# Mutating an antibody Fv against the HicA toxin

The target is HicA, the toxin of a Methanocella toxin-antitoxin system: MTKQAPIEPQKLVKLLEKLGYVNKTTDGLHAIFQREGNVKSIMIQQTRDLTPALLKQVLIKVSDQTGVSINTLNDMLKEM

The starting Fv, with heavy (HC) and light (LC) chains each numbered sequentially: VH: QVQLVQSGAEVKKTGSSVKVSCKASGYTLTNEYIHWVRQAPGQALEWMGHFDLYNDNTKYNDKFKGRVTLTVDRSMSTAYMELSSLRSEDTAMYYCKTFYKKTEYWGQGTMVTVSS VL: DIVMTQSPDSLAVSLGERATINCKSSQSLSYDDDNKNALTWYQQKPGQPPKLLIYWASTRFSGVPDRFSGSGSGTDFTLTISSLQAEDVAVYYCQNVDEGGITFGQGTKVEIK

Every structure and every effect on binding here is a computational prediction, not a measurement.

## The light chain's CDR-L3 and CDR-L1

The first candidate mutates LC Glu99 to Asp. The glutamate rests against target Lys24 and Ile32 and hydrogen-bonds to Ser41. The binder bearing Asp is predicted to perform like the starting design, which remains the running best. The shorter side chain only grazes the target, suggesting that the glutamate's contacts are dispensable.

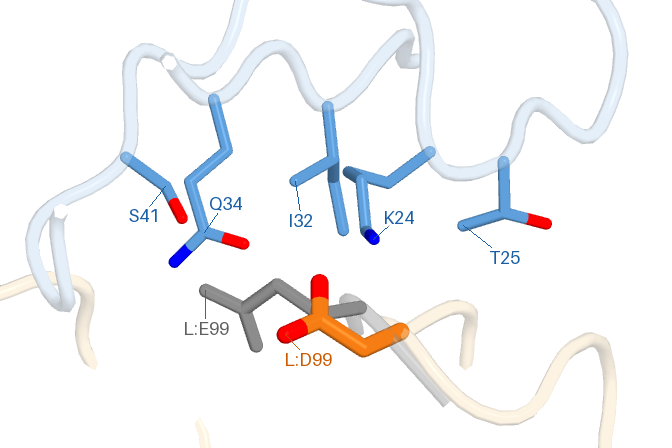
LC Glu99 to Asp near target Lys24, Ile32 and Ser41, with the old side chain gray, the new one orange and target residues blue. Here and below, any dashes link polar atoms that lie close in one sampled model; the text follows the consensus of the predictions, so the two can differ.

Next comes LC Ile102 to Arg, replacing a side chain that lies against target Asp27. This variant is predicted to associate less readily than the running best and is dropped. It has no reliable docked structure, but arginine may be too long for this spot despite the opposite charge nearby.

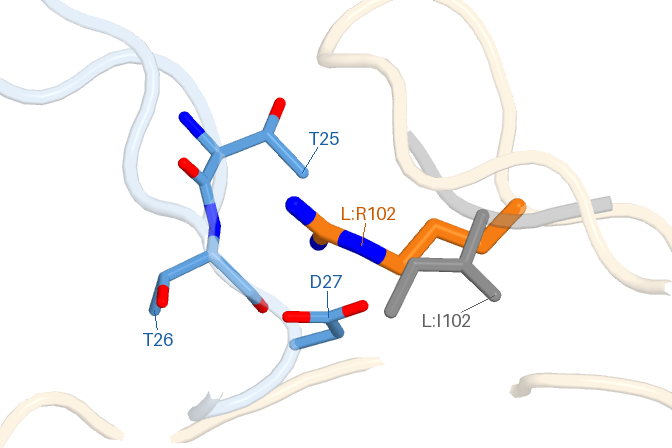
LC Ile102 to Arg, overlaid on the earlier pose beside target Thr25, Thr26 and Asp27.

LC Asn35 to Gly removes a CDR-L1 side chain with no lasting target contact. Swap it in and predicted binding is about the same, so Asn stays. Glycine makes no steady contact either.

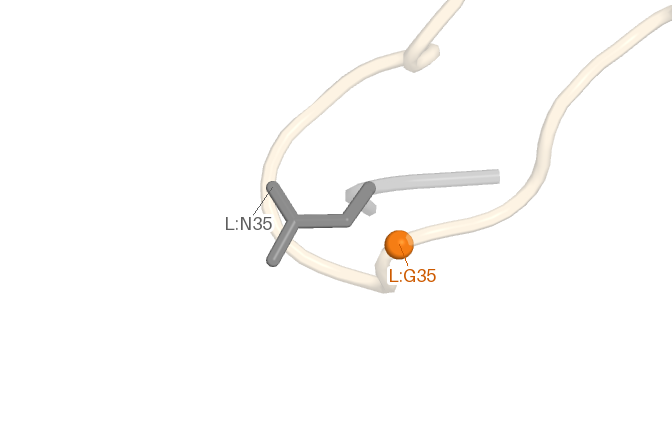
LC Asn35 to Gly, with no target residue close enough to draw.

## In and beside CDR-L2

LC Tyr55 to Arg alters a framework residue that sits against target Leu29, His30 and Gln45 and hydrogen-bonds to Gln45, Thr47 and Arg48. In the prediction, the binder bearing Arg performs like the running best, which is retained. Arginine keeps only the Leu29 contact, but neighboring LC Trp56 gains contacts with target Leu29 and Arg48, which may compensate.

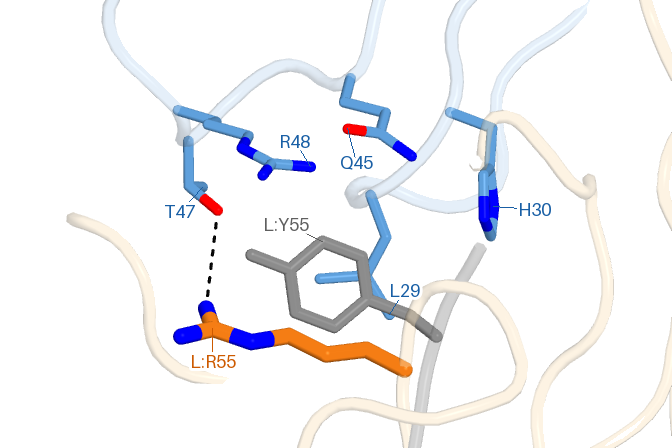
LC Tyr55 to Arg among target Leu29, His30, Gln45, Thr47 and Arg48.

LC Thr59 to Ile changes a residue with no steady hold on the target. The variant is expected to associate as readily as the running best and is not kept. Isoleucine just brushes target Gln45 and Arg48, probably too lightly to matter.

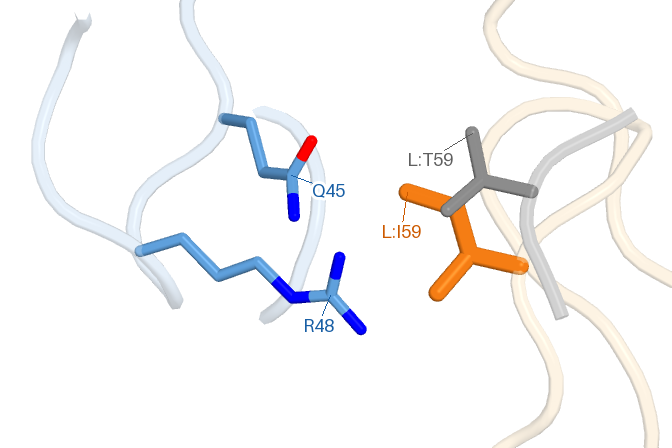
LC Thr59 to Ile near target Gln45 and Arg48.

## Around target Thr25, Thr26 and Asp27

The next candidate combines LC Asp34 to Glu, Val97 to Leu, Gly100 to Leu and Gly101 to Asn. Val97 nestles against target Thr25, Asp27 and Ile32. Asp34 skims target Lys61, Gly101 skims target Thr25, and Gly100 has no regular partner. With all four swapped in, predicted binding ends up far weaker, and the set is discarded. No dependable pose emerges. Added bulk and the loss of two flexible glycines could distort CDR-L3, but no single mutation can be blamed.

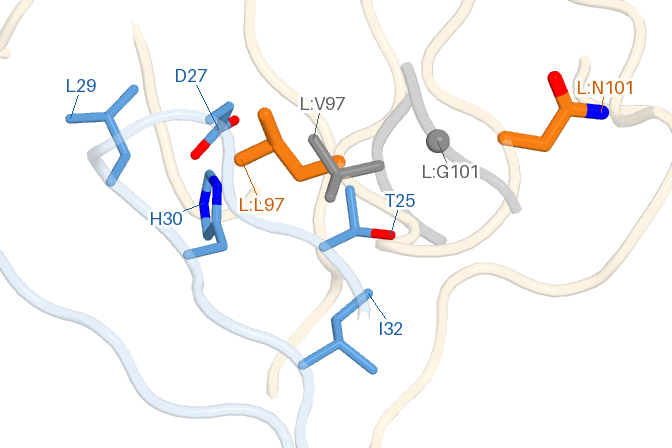
LC Val97 to Leu and Gly101 to Asn, overlaid on the earlier pose near target Thr25, Asp27 and Ile32.

Another combination joins HC Lys102 to Leu with LC Asp33 to Tyr, Glu99 to Gln and Ile102 to Glu. HC Lys102 touches target Thr47, while LC Asp33 has no stable contact. LC Glu99 meets target Lys24, Ile32 and Ser41, and LC Ile102 meets target Asp27. This binder is predicted to underperform the running best by a wide margin and is dropped. Its pose is uncertain. Repulsion between the new glutamate and target Asp27 is plausible, though any of the four mutations could contribute.

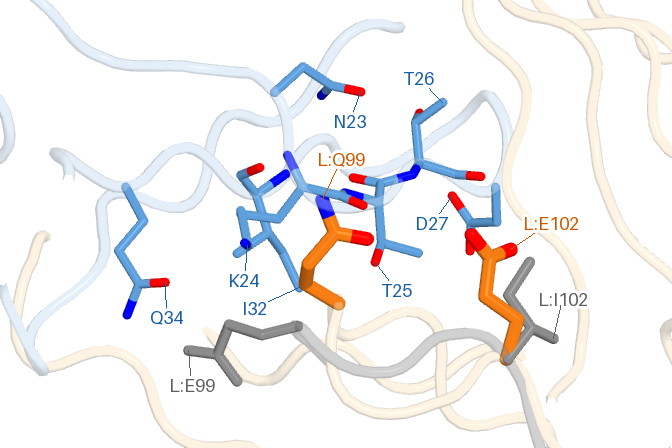
LC Glu99 to Gln and Ile102 to Glu, overlaid on the earlier pose near target Lys24, Asp27 and Ile32.

HC Lys97 to Tyr replaces a CDR-H3 residue that hydrogen-bonds to the backbone of target Asp27. The modelled variant associates about as readily as the running best, so Lys stays. Tyrosine hardly reaches Asp27, which suggests that the bond contributes little.

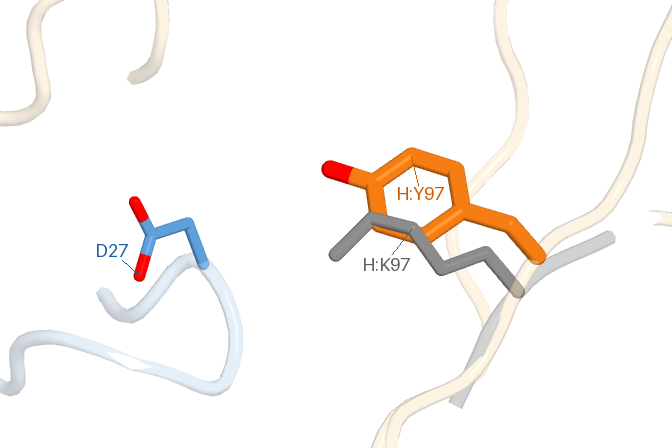
HC Lys97 to Tyr beside target Asp27.

In CDR-H1, HC Tyr33 to His changes a ring that leans on target Thr26 and hydrogen-bonds to Asn23. Swap in His and the Fv is predicted to be a far stronger binder, becoming the running best. Histidine keeps the Thr26 contact without the Asn23 bond in this model. Elsewhere, LC Trp56 gains a contact with target Leu54 and several HC contacts disappear. The smaller ring may let the Fv settle differently, but the contacts do not explain so large a gain.

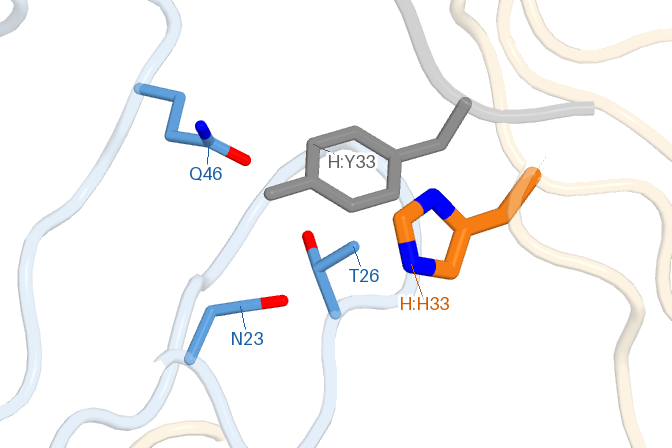
HC Tyr33 to His near target Asn23, Thr26 and Gln46.

## The patch around target His30, and outlying loops

LC Tyr55 to Trp enlarges a ring that now lies against target Leu29 and His30 and hydrogen-bonds to Thr47. The binder bearing Trp is predicted to underperform the running best and is set aside. Tryptophan touches target Leu29, His30 and Gln45 but lacks the Thr47 bond, and LC Trp56 loses target Leu54. The larger ring may disturb its neighbor in this particular background.

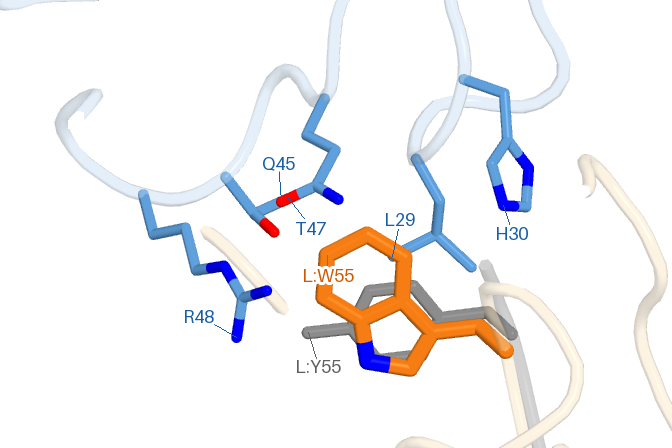
LC Tyr55 to Trp among target Leu29, His30, Gln45 and Thr47.

The following candidate combines HC Tyr54 to Lys with LC Asp32 to Asn, Tyr55 to Trp and Glu99 to Asp. Going in, HC Tyr54 has no steady contact, LC Asp32 forms a salt bridge with target Lys61, and LC Tyr55 meets target Leu29, His30 and Thr47. LC Glu99 touches target Lys24 and bonds to Ser41 and, through its own backbone, Thr25. The variant is predicted to associate more readily than the running best, and all four mutations carry forward.

HC Lys54 forms a salt bridge with target Glu17, while LC Asn32 still touches target Lys61 without the charge pairing. LC Trp55 spans target Leu29, His30, Gln45 and Arg48, and LC Asp99 touches target Lys24 and bonds to Gln34. Since neither Trp55 nor Asp99 helps when tried alone, the new salt bridge is an appealing explanation, but no candidate isolates it.

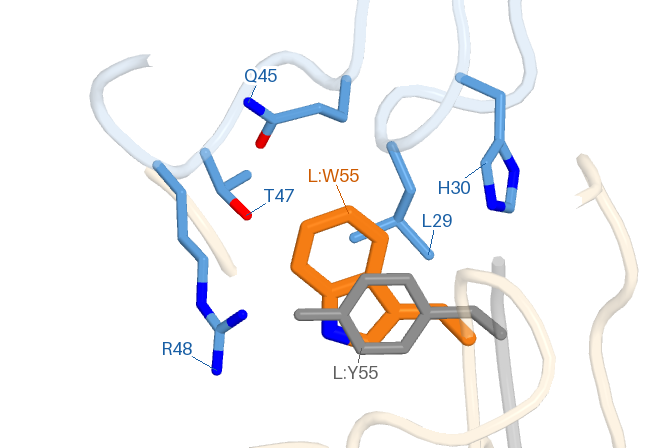
LC Tyr55 to Trp within the combined candidate, near target Leu29, His30, Gln45 and Arg48.

LC Trp56 to Ser removes a ring that covers target Met43, Gln45 and Leu54, at a position whose backbone bonds to target His30. Swap in Ser and predicted binding ends up stronger, making this the running best. Serine keeps the backbone bond and adds hydrogen bonds to target His30 and Gln45, while LC Thr59 gains one to target Arg48. A small hydroxyl probably suits these polar partners better than a bulky ring.

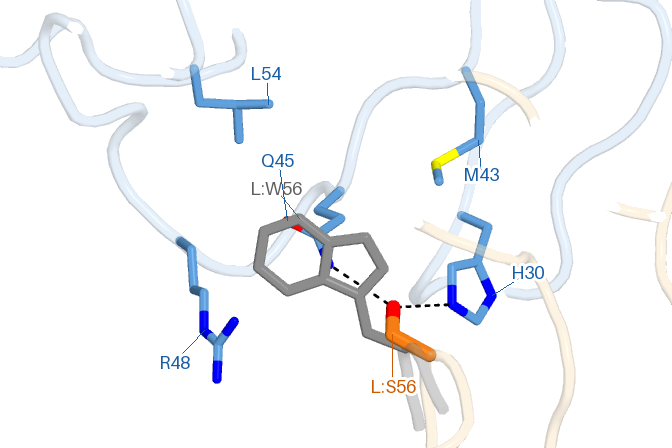
LC Trp56 to Ser near target His30, Met43, Gln45 and Leu54.

LC Trp55 to Tyr restores the original residue where tryptophan contacts target Leu29, His30, Gln45 and Arg48. The binder bearing Tyr is computed to perform like the running best, so Trp stays. Tyrosine regains its bond to target Thr47 while LC Thr59 loses its bond to target Arg48, possibly an even trade.

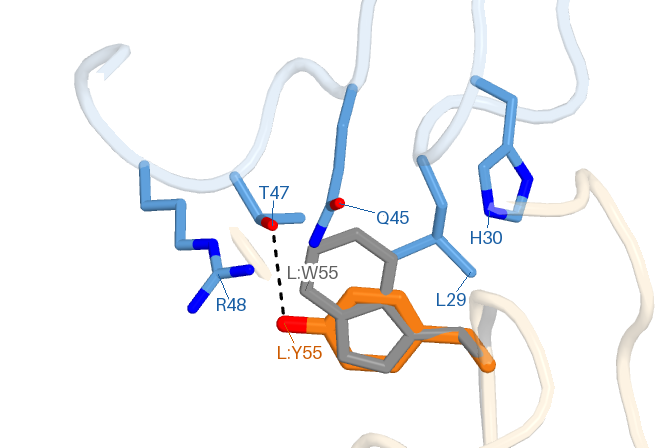
LC Trp55 to Tyr among target Leu29, His30, Gln45, Thr47 and Arg48.

## Aspartates in CDR-L3 and CDR-L1

LC Asp98 to Trp changes a residue whose backbone hydrogen-bonds to target Thr25. The variant is predicted to associate as readily as the running best and is not adopted. The bond survives, and its independence from the side chain likely explains the tolerance.

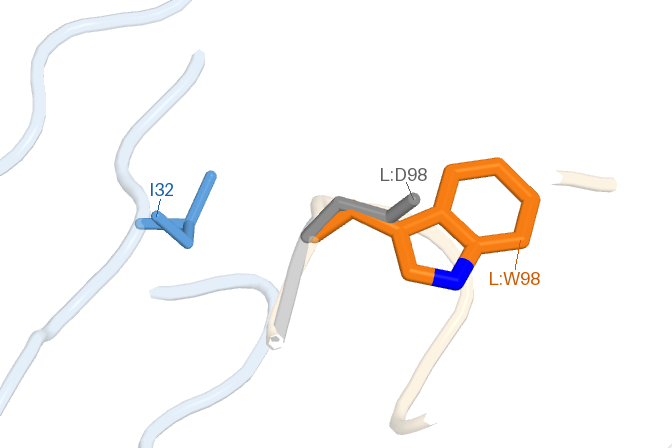
LC Asp98 to Trp near target Ile32.

LC Asp34 to Gln neutralizes a residue that now grazes target Leu54 and Gln57. Swap it in and expected binding matches the running best, which stands. Glutamine finds no steady partner, so this position seems peripheral.

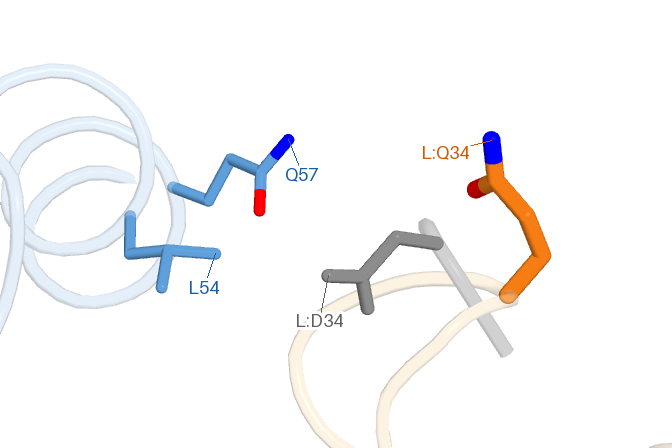
LC Asp34 to Gln near target Leu54 and Gln57.

## The whole interface

The overall best design carries HC Tyr33 to His and Tyr54 to Lys, plus LC Asp32 to Asn, Tyr55 to Trp, Trp56 to Ser and Glu99 to Asp. Its interface is confidently modelled, and it is predicted to bind far better than the start.

Its sequence: VH: QVQLVQSGAEVKKTGSSVKVSCKASGYTLTNEHIHWVRQAPGQALEWMGHFDLKNDNTKYNDKFKGRVTLTVDRSMSTAYMELSSLRSEDTAMYYCKTFYKKTEYWGQGTMVTVSS VL: DIVMTQSPDSLAVSLGERATINCKSSQSLSYNDDNKNALTWYQQKPGQPPKLLIWSASTRFSGVPDRFSGSGSGTDFTLTISSLQAEDVAVYYCQNVDDGGITFGQGTKVEIK

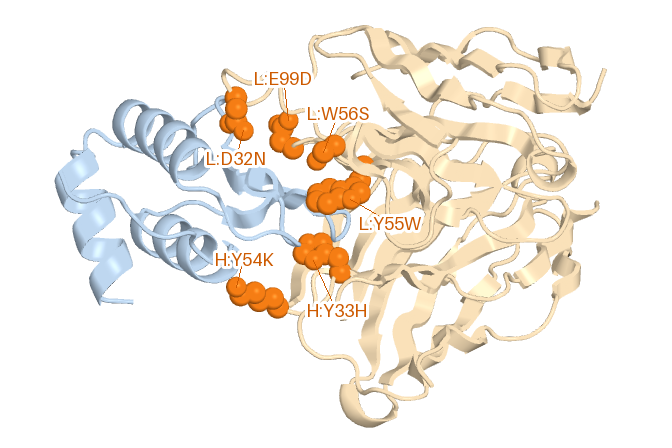
The final complex, with the target pale blue, the binder pale orange and side chains that differ from the start as orange spheres.

The predictions favor a binder that grips the target from Thr25 to His30. HC His33 and His35 hold target Thr26, LC Gln95 and Val97 meet target Asp27, and hydrophobic HC Phe99, LC Leu52 and LC Trp55 surround target Leu29.

The clearest preferences are histidine over tyrosine at HC 33 and a small hydrogen-bonding serine at LC 56, facing target His30 and Gln45. With that serine present, either Trp or Tyr serves at LC 55. A lysine at HC 54 opposite target Glu17 is favored as part of a group, with its own share unknown.

The predictions argue against charged replacements for LC Ile102, although only Arg is tested alone, and against enlarging LC Val97, Gly100 and Gly101 together. They favor keeping that part of CDR-L3 compact and uncharged where it meets target Thr25 and Asp27.